The binder covers a patch of a Bola-like protein from Pezizomycotina where a helical face meets a strand. The helical part presents leucine, histidine, arginine and asparagine, while the strand offers alanine, threonine, proline and lysine, so nonpolar surface lies beside positive charge.

Target sequence: MSASSGVTPESLKALLEEKVGAVHVEIADLSGGCGQMFEAVIVSQQFEKKTTLARHRLVNAALKEQIAAIHAWTPKCHTPEEWEKKKAQA

Starting nanobody: QVQLVEYGGGSVQAGGYLRLSCVASGSISTPYEMGWYRQAPGKERELVASIFKSGGTDYADSVKGRFTISRDNAKNTVYLQMNSLKPEDTAVYYCAAGPSPYSETDYWGQGTQVTVSS

Here is the predicted structure of the unmutated complex.
């Protein structure tokens, strides 16, 4: 296992809930548990009326220290309304 | 100063394919993220696909399995391969780039028309 970043799915979820108002978070560690590559589904009302790029910046500002410590970060940001529509179409 | 220029738009029949490209130039190093957005008449601009310089991607559900985004970091270029095109894909397609994870300014291209006729 490569060197761990010290960043965990649990710590990312807590920060997203606290700082981004996330009501639903799904996090996958794509680095085999080394905490170096994450993909996240993030649902928050704070994303309403924002472009995808602006949503990513809101998230990245909240996670600045964590993103600096890892190799890759891929957020997928939805409003609650968008998320409900996405689930209905699955 | 940064400019994004889209290429590859045009008219095709349903079931056809197109490949869009977007070149970022000016005082910009490899953008943290690039993406394709589209806006049909009377509709809001929506994400089609995005790609991070690390290789992570995201797609709108309506295009998954049909469209593929890719990038060439050495050329500051993002591509959108559009297969199995449908009339509902008709829109102006815009390229966008976020130069850094924390940048307050995003850059947008002028758009390129894609028209898919039945």

Every structure and binding effect described here is computed, and none has been measured. Residues are numbered sequentially along each chain, not by an antibody scheme.

At the start, the binder's F52, in the CDR2 loop, spans target H56 in the helix and T74 and P75 in the strand. In CDR3, P101 and Y102 cover target N60, and D106 forms a salt bridge with target R57.

## Mutant 1

F52L/Y102L is expected to be a much weaker binder than the starting design. No reliable binding geometry emerges, so new contacts cannot be assigned. Both mutations remove aromatic rings: F52 lay against target H56, T74 and P75, and Y102 against target N60 and K64. Leucine is hydrophobic but may be a poor substitute for a broad, flat face.

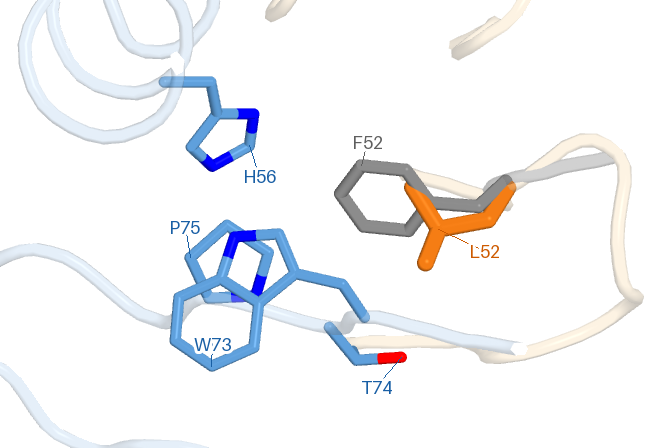
F52L overlaid on the earlier pose, with the old side chain gray, the new one orange, and target H56, W73, T74 and P75 blue. These views use one predicted model apiece and draw its polar contacts as dashes; the text follows the consensus of the predictions, so the two can differ.

## Mutant 2

With D58E/Y102G, predicted binding is weaker. In CDR2, D58 rested against target K76, which the longer glutamate only grazes despite having the same charge. Glycine at 102 gives up target N60 and K64, and its neighbours P101 and S103 lose their backbone hydrogen bonds to the helix. The tyrosine may therefore help hold CDR3 in place.

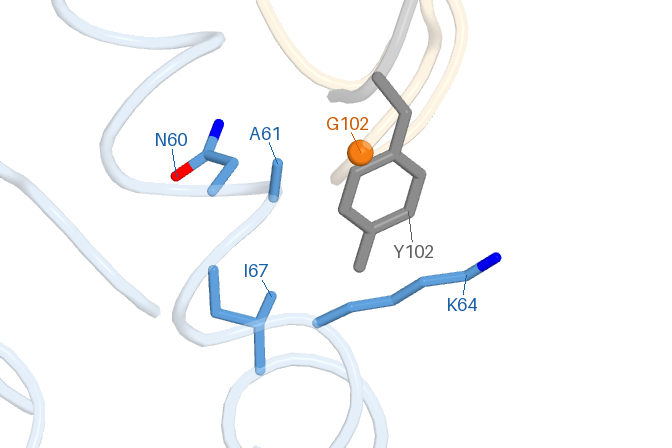
Y102G with target N60, A61, K64 and I67.

## Mutant 3

G98L/D106R, both in CDR3, makes predicted binding much weaker, and the binder cannot be placed with confidence. G98 only brushed target L53, whereas D106 lay against it and paired with target R57. Arginine at 106 would turn that attraction into repulsion, a plausible cause, although the mutations are not tested separately.

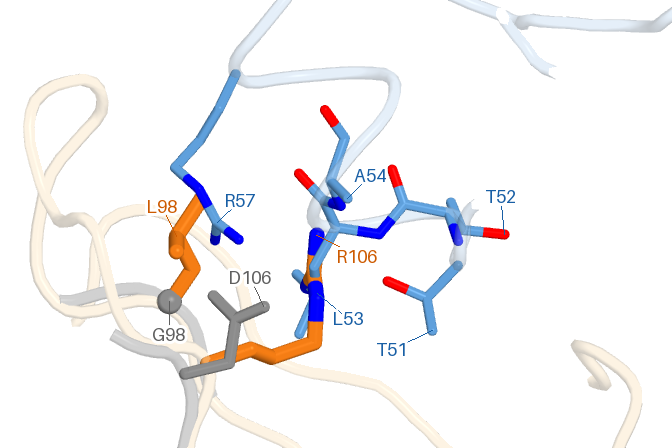
G98L/D106R overlaid on the earlier pose, with target T51, T52, L53, A54 and R57.

## Mutant 4

G98L/P101I is expected to be a stronger binder. Leucine adds a side chain that lies along target R57. Isoleucine lacks the backbone hydrogen bond that proline made to target N60, but still covers that residue and reaches target I67. Binder Y32 gains a hydrogen bond to the backbone of target W73, while Y102 leaves target N60 and S103 loses its bond to target R57.

Added nonpolar contact seems to outweigh these losses, and the tolerance of L98 here points to D106R as the trouble in mutant 3. This becomes the best design so far.

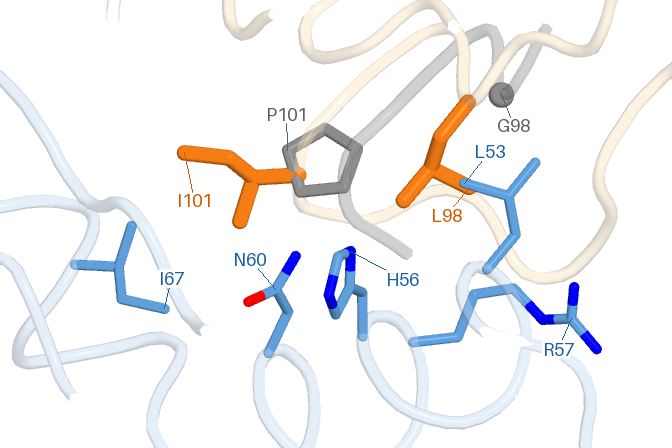
G98L/P101I with target L53, H56, R57, N60 and I67.

## Mutant 5

For F52I/S103Y, predicted binding is much weaker than for the best design so far, and the modelled complex is uncertain. S103 had only a glancing contact with target R57, while F52 bridged helix and strand. Branched isoleucine may fail to span that surface, though crowding by the new tyrosine is also possible.

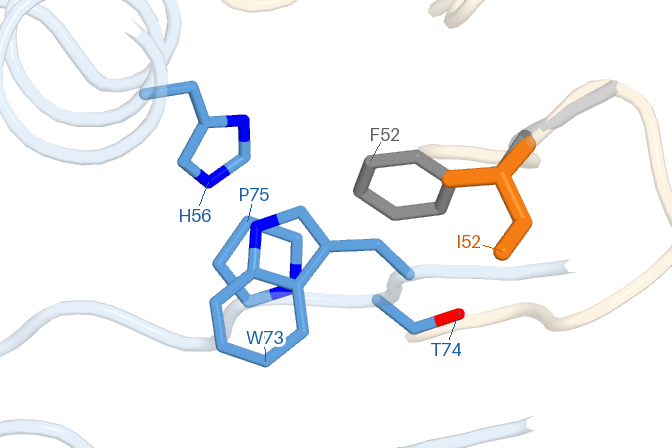
F52I overlaid on the earlier pose, with target H56, W73, T74 and P75.

## Mutant 6

S54H/T105Y leaves predicted binding about the same and is not kept. In CDR2, histidine settles against target A72 and hydrogen-bonds to T74, both of which serine only skimmed. In CDR3, position 105 stays at the fringe of target R57. New polar contacts need not pay off, since they replace bonds to water.

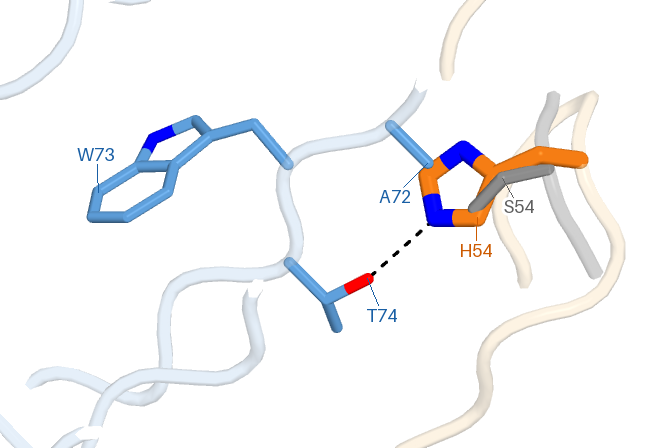
S54H with target A72, W73 and T74.

## Mutant 7

G56L/A97L is expected to bind about as well as the best design so far, which stays in place. Leucine at 56 in CDR2 meets target L30 and T74, where glycine hardly reached T74. Position 97 in CDR3 grazes target L53 with either side chain. The contacts do not explain why the added surface brings no gain.

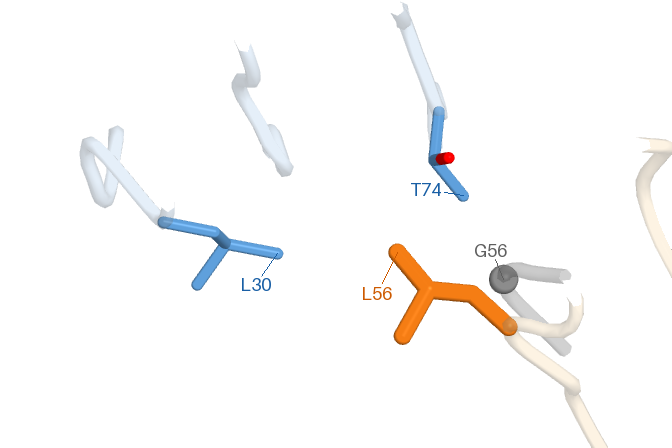
G56L with target L30 and T74.

## Mutant 8

With Y32E/E33N in CDR1, predicted binding is essentially unchanged, and the pair is set aside. Position 32 loses its hydrogen bond to the backbone of target W73. Position 33 loses its bond to target H56 but stays against L53. Neither hydrogen bond appears essential.

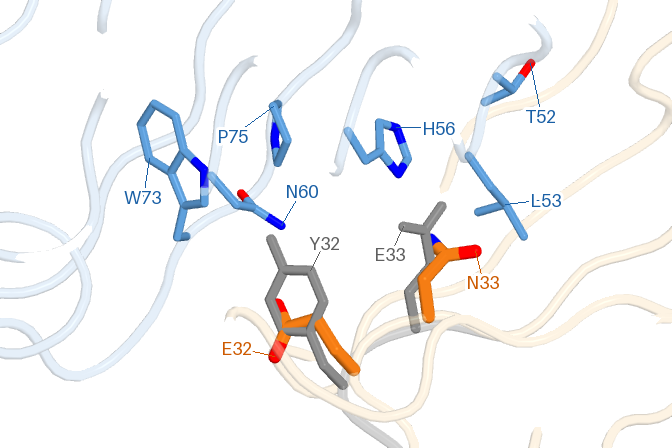
Y32E/E33N with target T52, L53, H56, N60, W73 and P75.

## Mutant 9

D58N/I101F is expected to be a weaker binder. Asparagine removes the negative charge beside target K76 and loosens that contact. Phenylalanine keeps isoleucine's contacts with target N60 and I67 and adds A68. The lost attraction may be the cost, or the ring may fit less comfortably despite its reach.

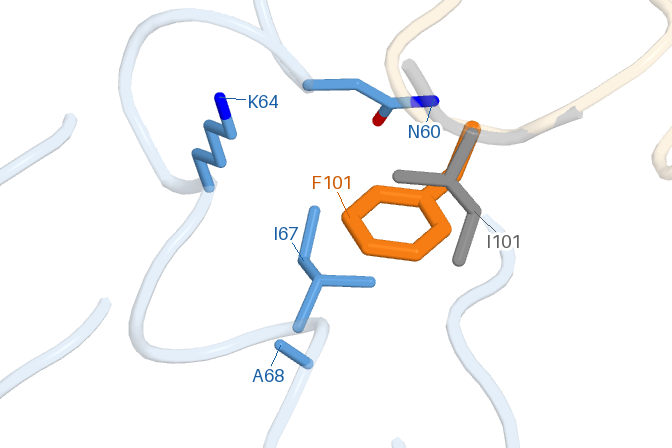
I101F with target N60, K64, I67 and A68.

## Mutant 10

S54Y/L98Y gives much weaker predicted binding. Y54 replaces serine's light touch with close contact to target A72 and W73, including a hydrogen bond to the W73 backbone. Y98 keeps target R57 and extends to H56, while binder F52 loses H56. The bulky rings may be displacing a more valuable contact than any they add.

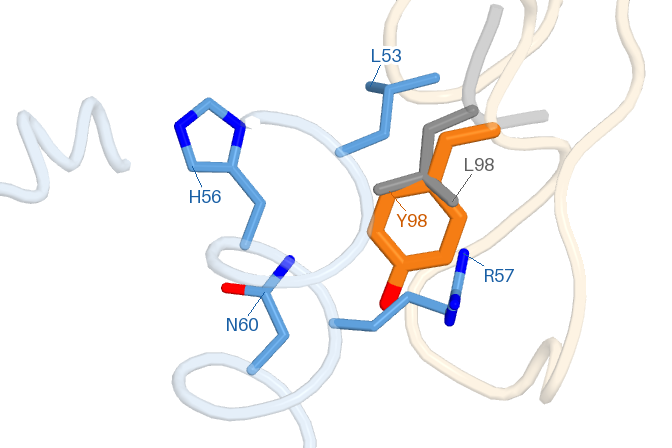
L98Y with target L53, H56, R57 and N60.

## Mutant 11

Y102V/D106T is expected to be a much weaker binder, and no dependable pose is found. Y102 had leaned on target K64, and D106 on target L53 while pairing with R57. Valine has less reach and threonine cannot form a salt bridge, so either loss could matter.

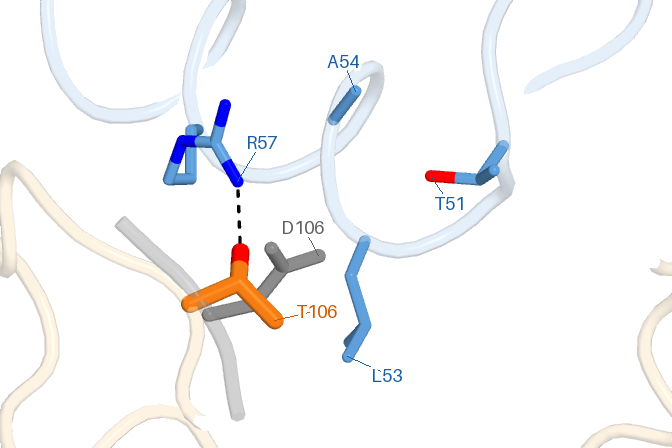
D106T with target T51, L53, A54 and R57.

## Mutant 12

With I28T/Y32F in CDR1, predicted binding is stronger. Position 32 trades its hydrogen bond to the backbone of target W73 for close contact with target N60, W73 and P75. Without the hydroxyl, the ring may be freer to settle between helix and strand. Binder S54 also gains a hydrogen bond to target T74. Position 28 makes no lasting contact before or after, so Y32F is the likelier contributor, though it is not isolated. Both mutations are carried forward.

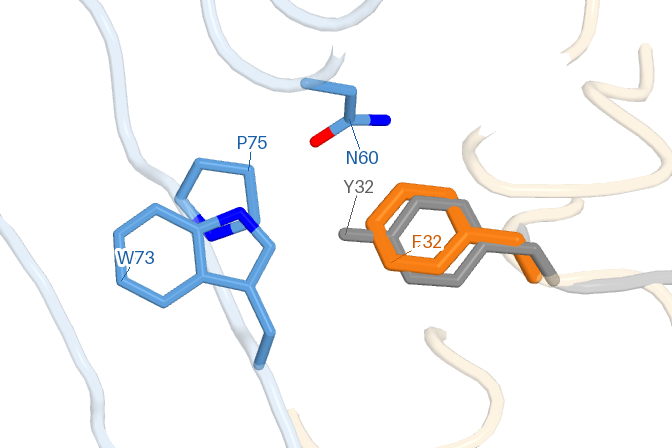
Y32F with target N60, W73 and P75.

## Mutant 13

I101L/D106N makes predicted binding much weaker. Leucine keeps target I67 but loses N60, and binder F32 slips off target P75. Asparagine stays against target L53 but offers R57 a hydrogen bond in place of the salt bridge. Together with mutants 3 and 11, this suggests that the charge at 106 matters, although the altered branching at 101 may contribute.

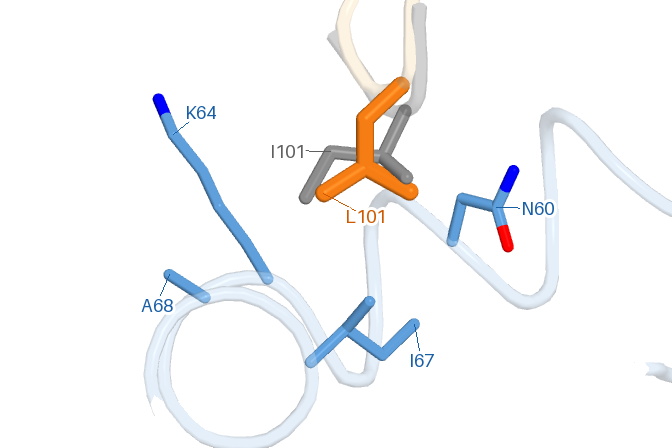
I101L with target N60, K64, I67 and A68.

## Mutant 14

S54G/T105S is expected to be a stronger binder. Glycine gives up the hydrogen bond to target T74 and only brushes target M37 and A72, while position 105 remains marginal to target R57. Binder I101 gains target A68, but F32 loses target P75 and E33 loses target L53. These contacts do not readily explain the gain; perhaps smaller side chains let the loops settle differently. This is now the best design so far.

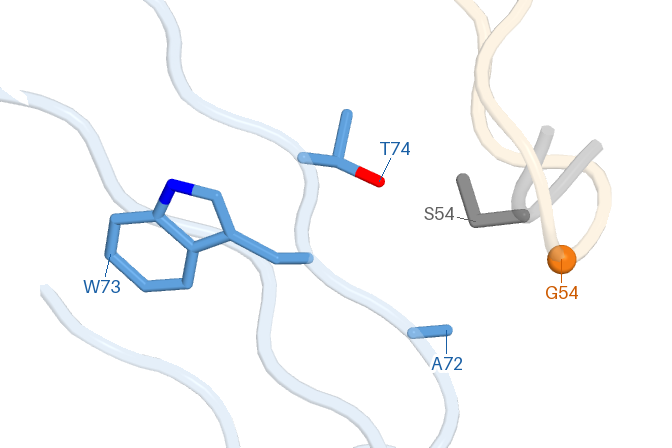
S54G with target A72, W73 and T74.

## Mutant 15

For F52S/I101A, predicted binding is much weaker, with no trustworthy placement of the binder. F52 covered target H56, T74 and P75, and I101 covered target N60, K64, I67 and A68. Serine and alanine are probably too small to fill either site.

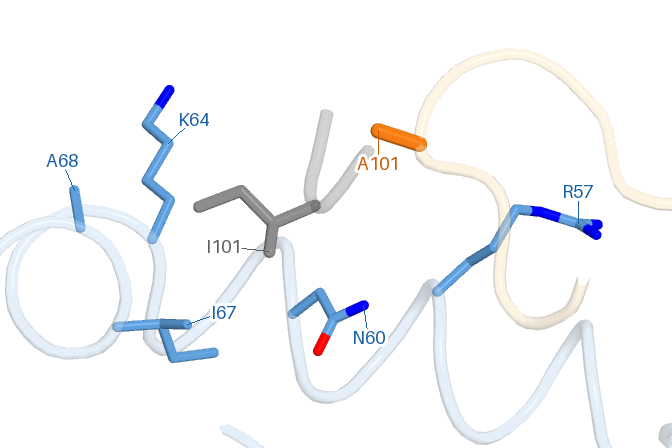
I101A overlaid on the earlier pose, with target R57, N60, K64, I67 and A68.

## Mutant 16

I101H/E104Q leaves predicted binding roughly level and is not kept. Histidine covers the same residues as isoleucine and adds a hydrogen bond to the backbone of target K64. Nearby in CDR3, position 104 loses its backbone hydrogen bond to target R57. The effects may cancel, or both may be small.

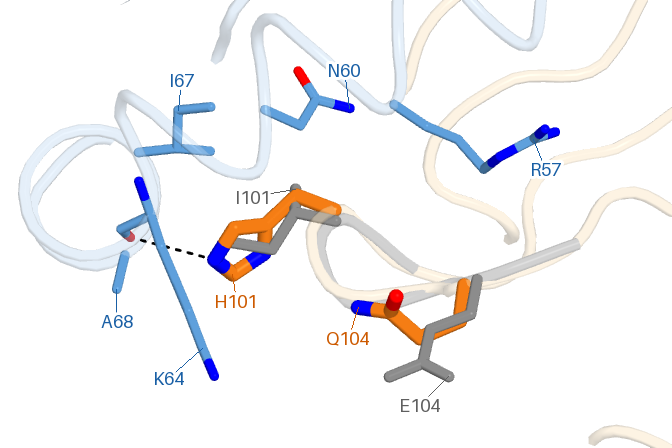
I101H/E104Q with target R57, N60, K64, I67 and A68.

## What the target wants

The best design overall is mutant 14, which carries I28T/Y32F/S54G/G98L/P101I/T105S and is expected to be a much stronger binder than the starting nanobody.

Final sequence: QVQLVEYGGGSVQAGGYLRLSCVASGSTSTPFEMGWYRQAPGKERELVASIFKGGGTDYADSVKGRFTISRDNAKNTVYLQMNSLKPEDTAVYYCAALPSIYSESDYWGQGTQVTVSS

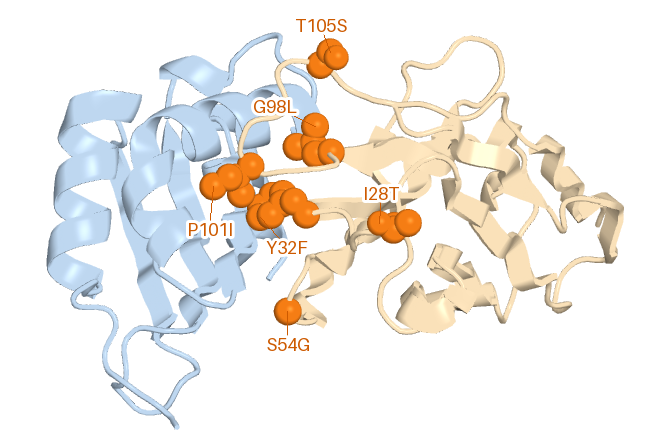
The final complex, with the target pale blue, the binder pale orange, and side chains that differ from the start as orange spheres.

Because mutations come in pairs, preferences at single positions are inferences. The predictions favor an aromatic ring at binder position 52, across target H56, T74 and P75, and a negative charge at 106, facing target R57. Every mutant that replaces F52 or D106 has much weaker predicted binding. They also favor keeping the binder's Y102 against target K64 and D58 beside target K76.

Around these anchors, the predictions favor well-fitted nonpolar side chains on the binder: phenylalanine at 32 against target N60 and W73, leucine at 98 against target L53 and R57, and isoleucine at 101 over target N60, K64, I67 and A68. Histidine appears tolerated at 101, and the best design has small residues at 54 and 105.

The changes to avoid are removing the rings at 52 and 102, neutralizing or reversing the charge at 106, and placing tyrosines at both 54 and 98. Extra contacts alone, as at 54 and 56, do not ensure stronger predicted binding.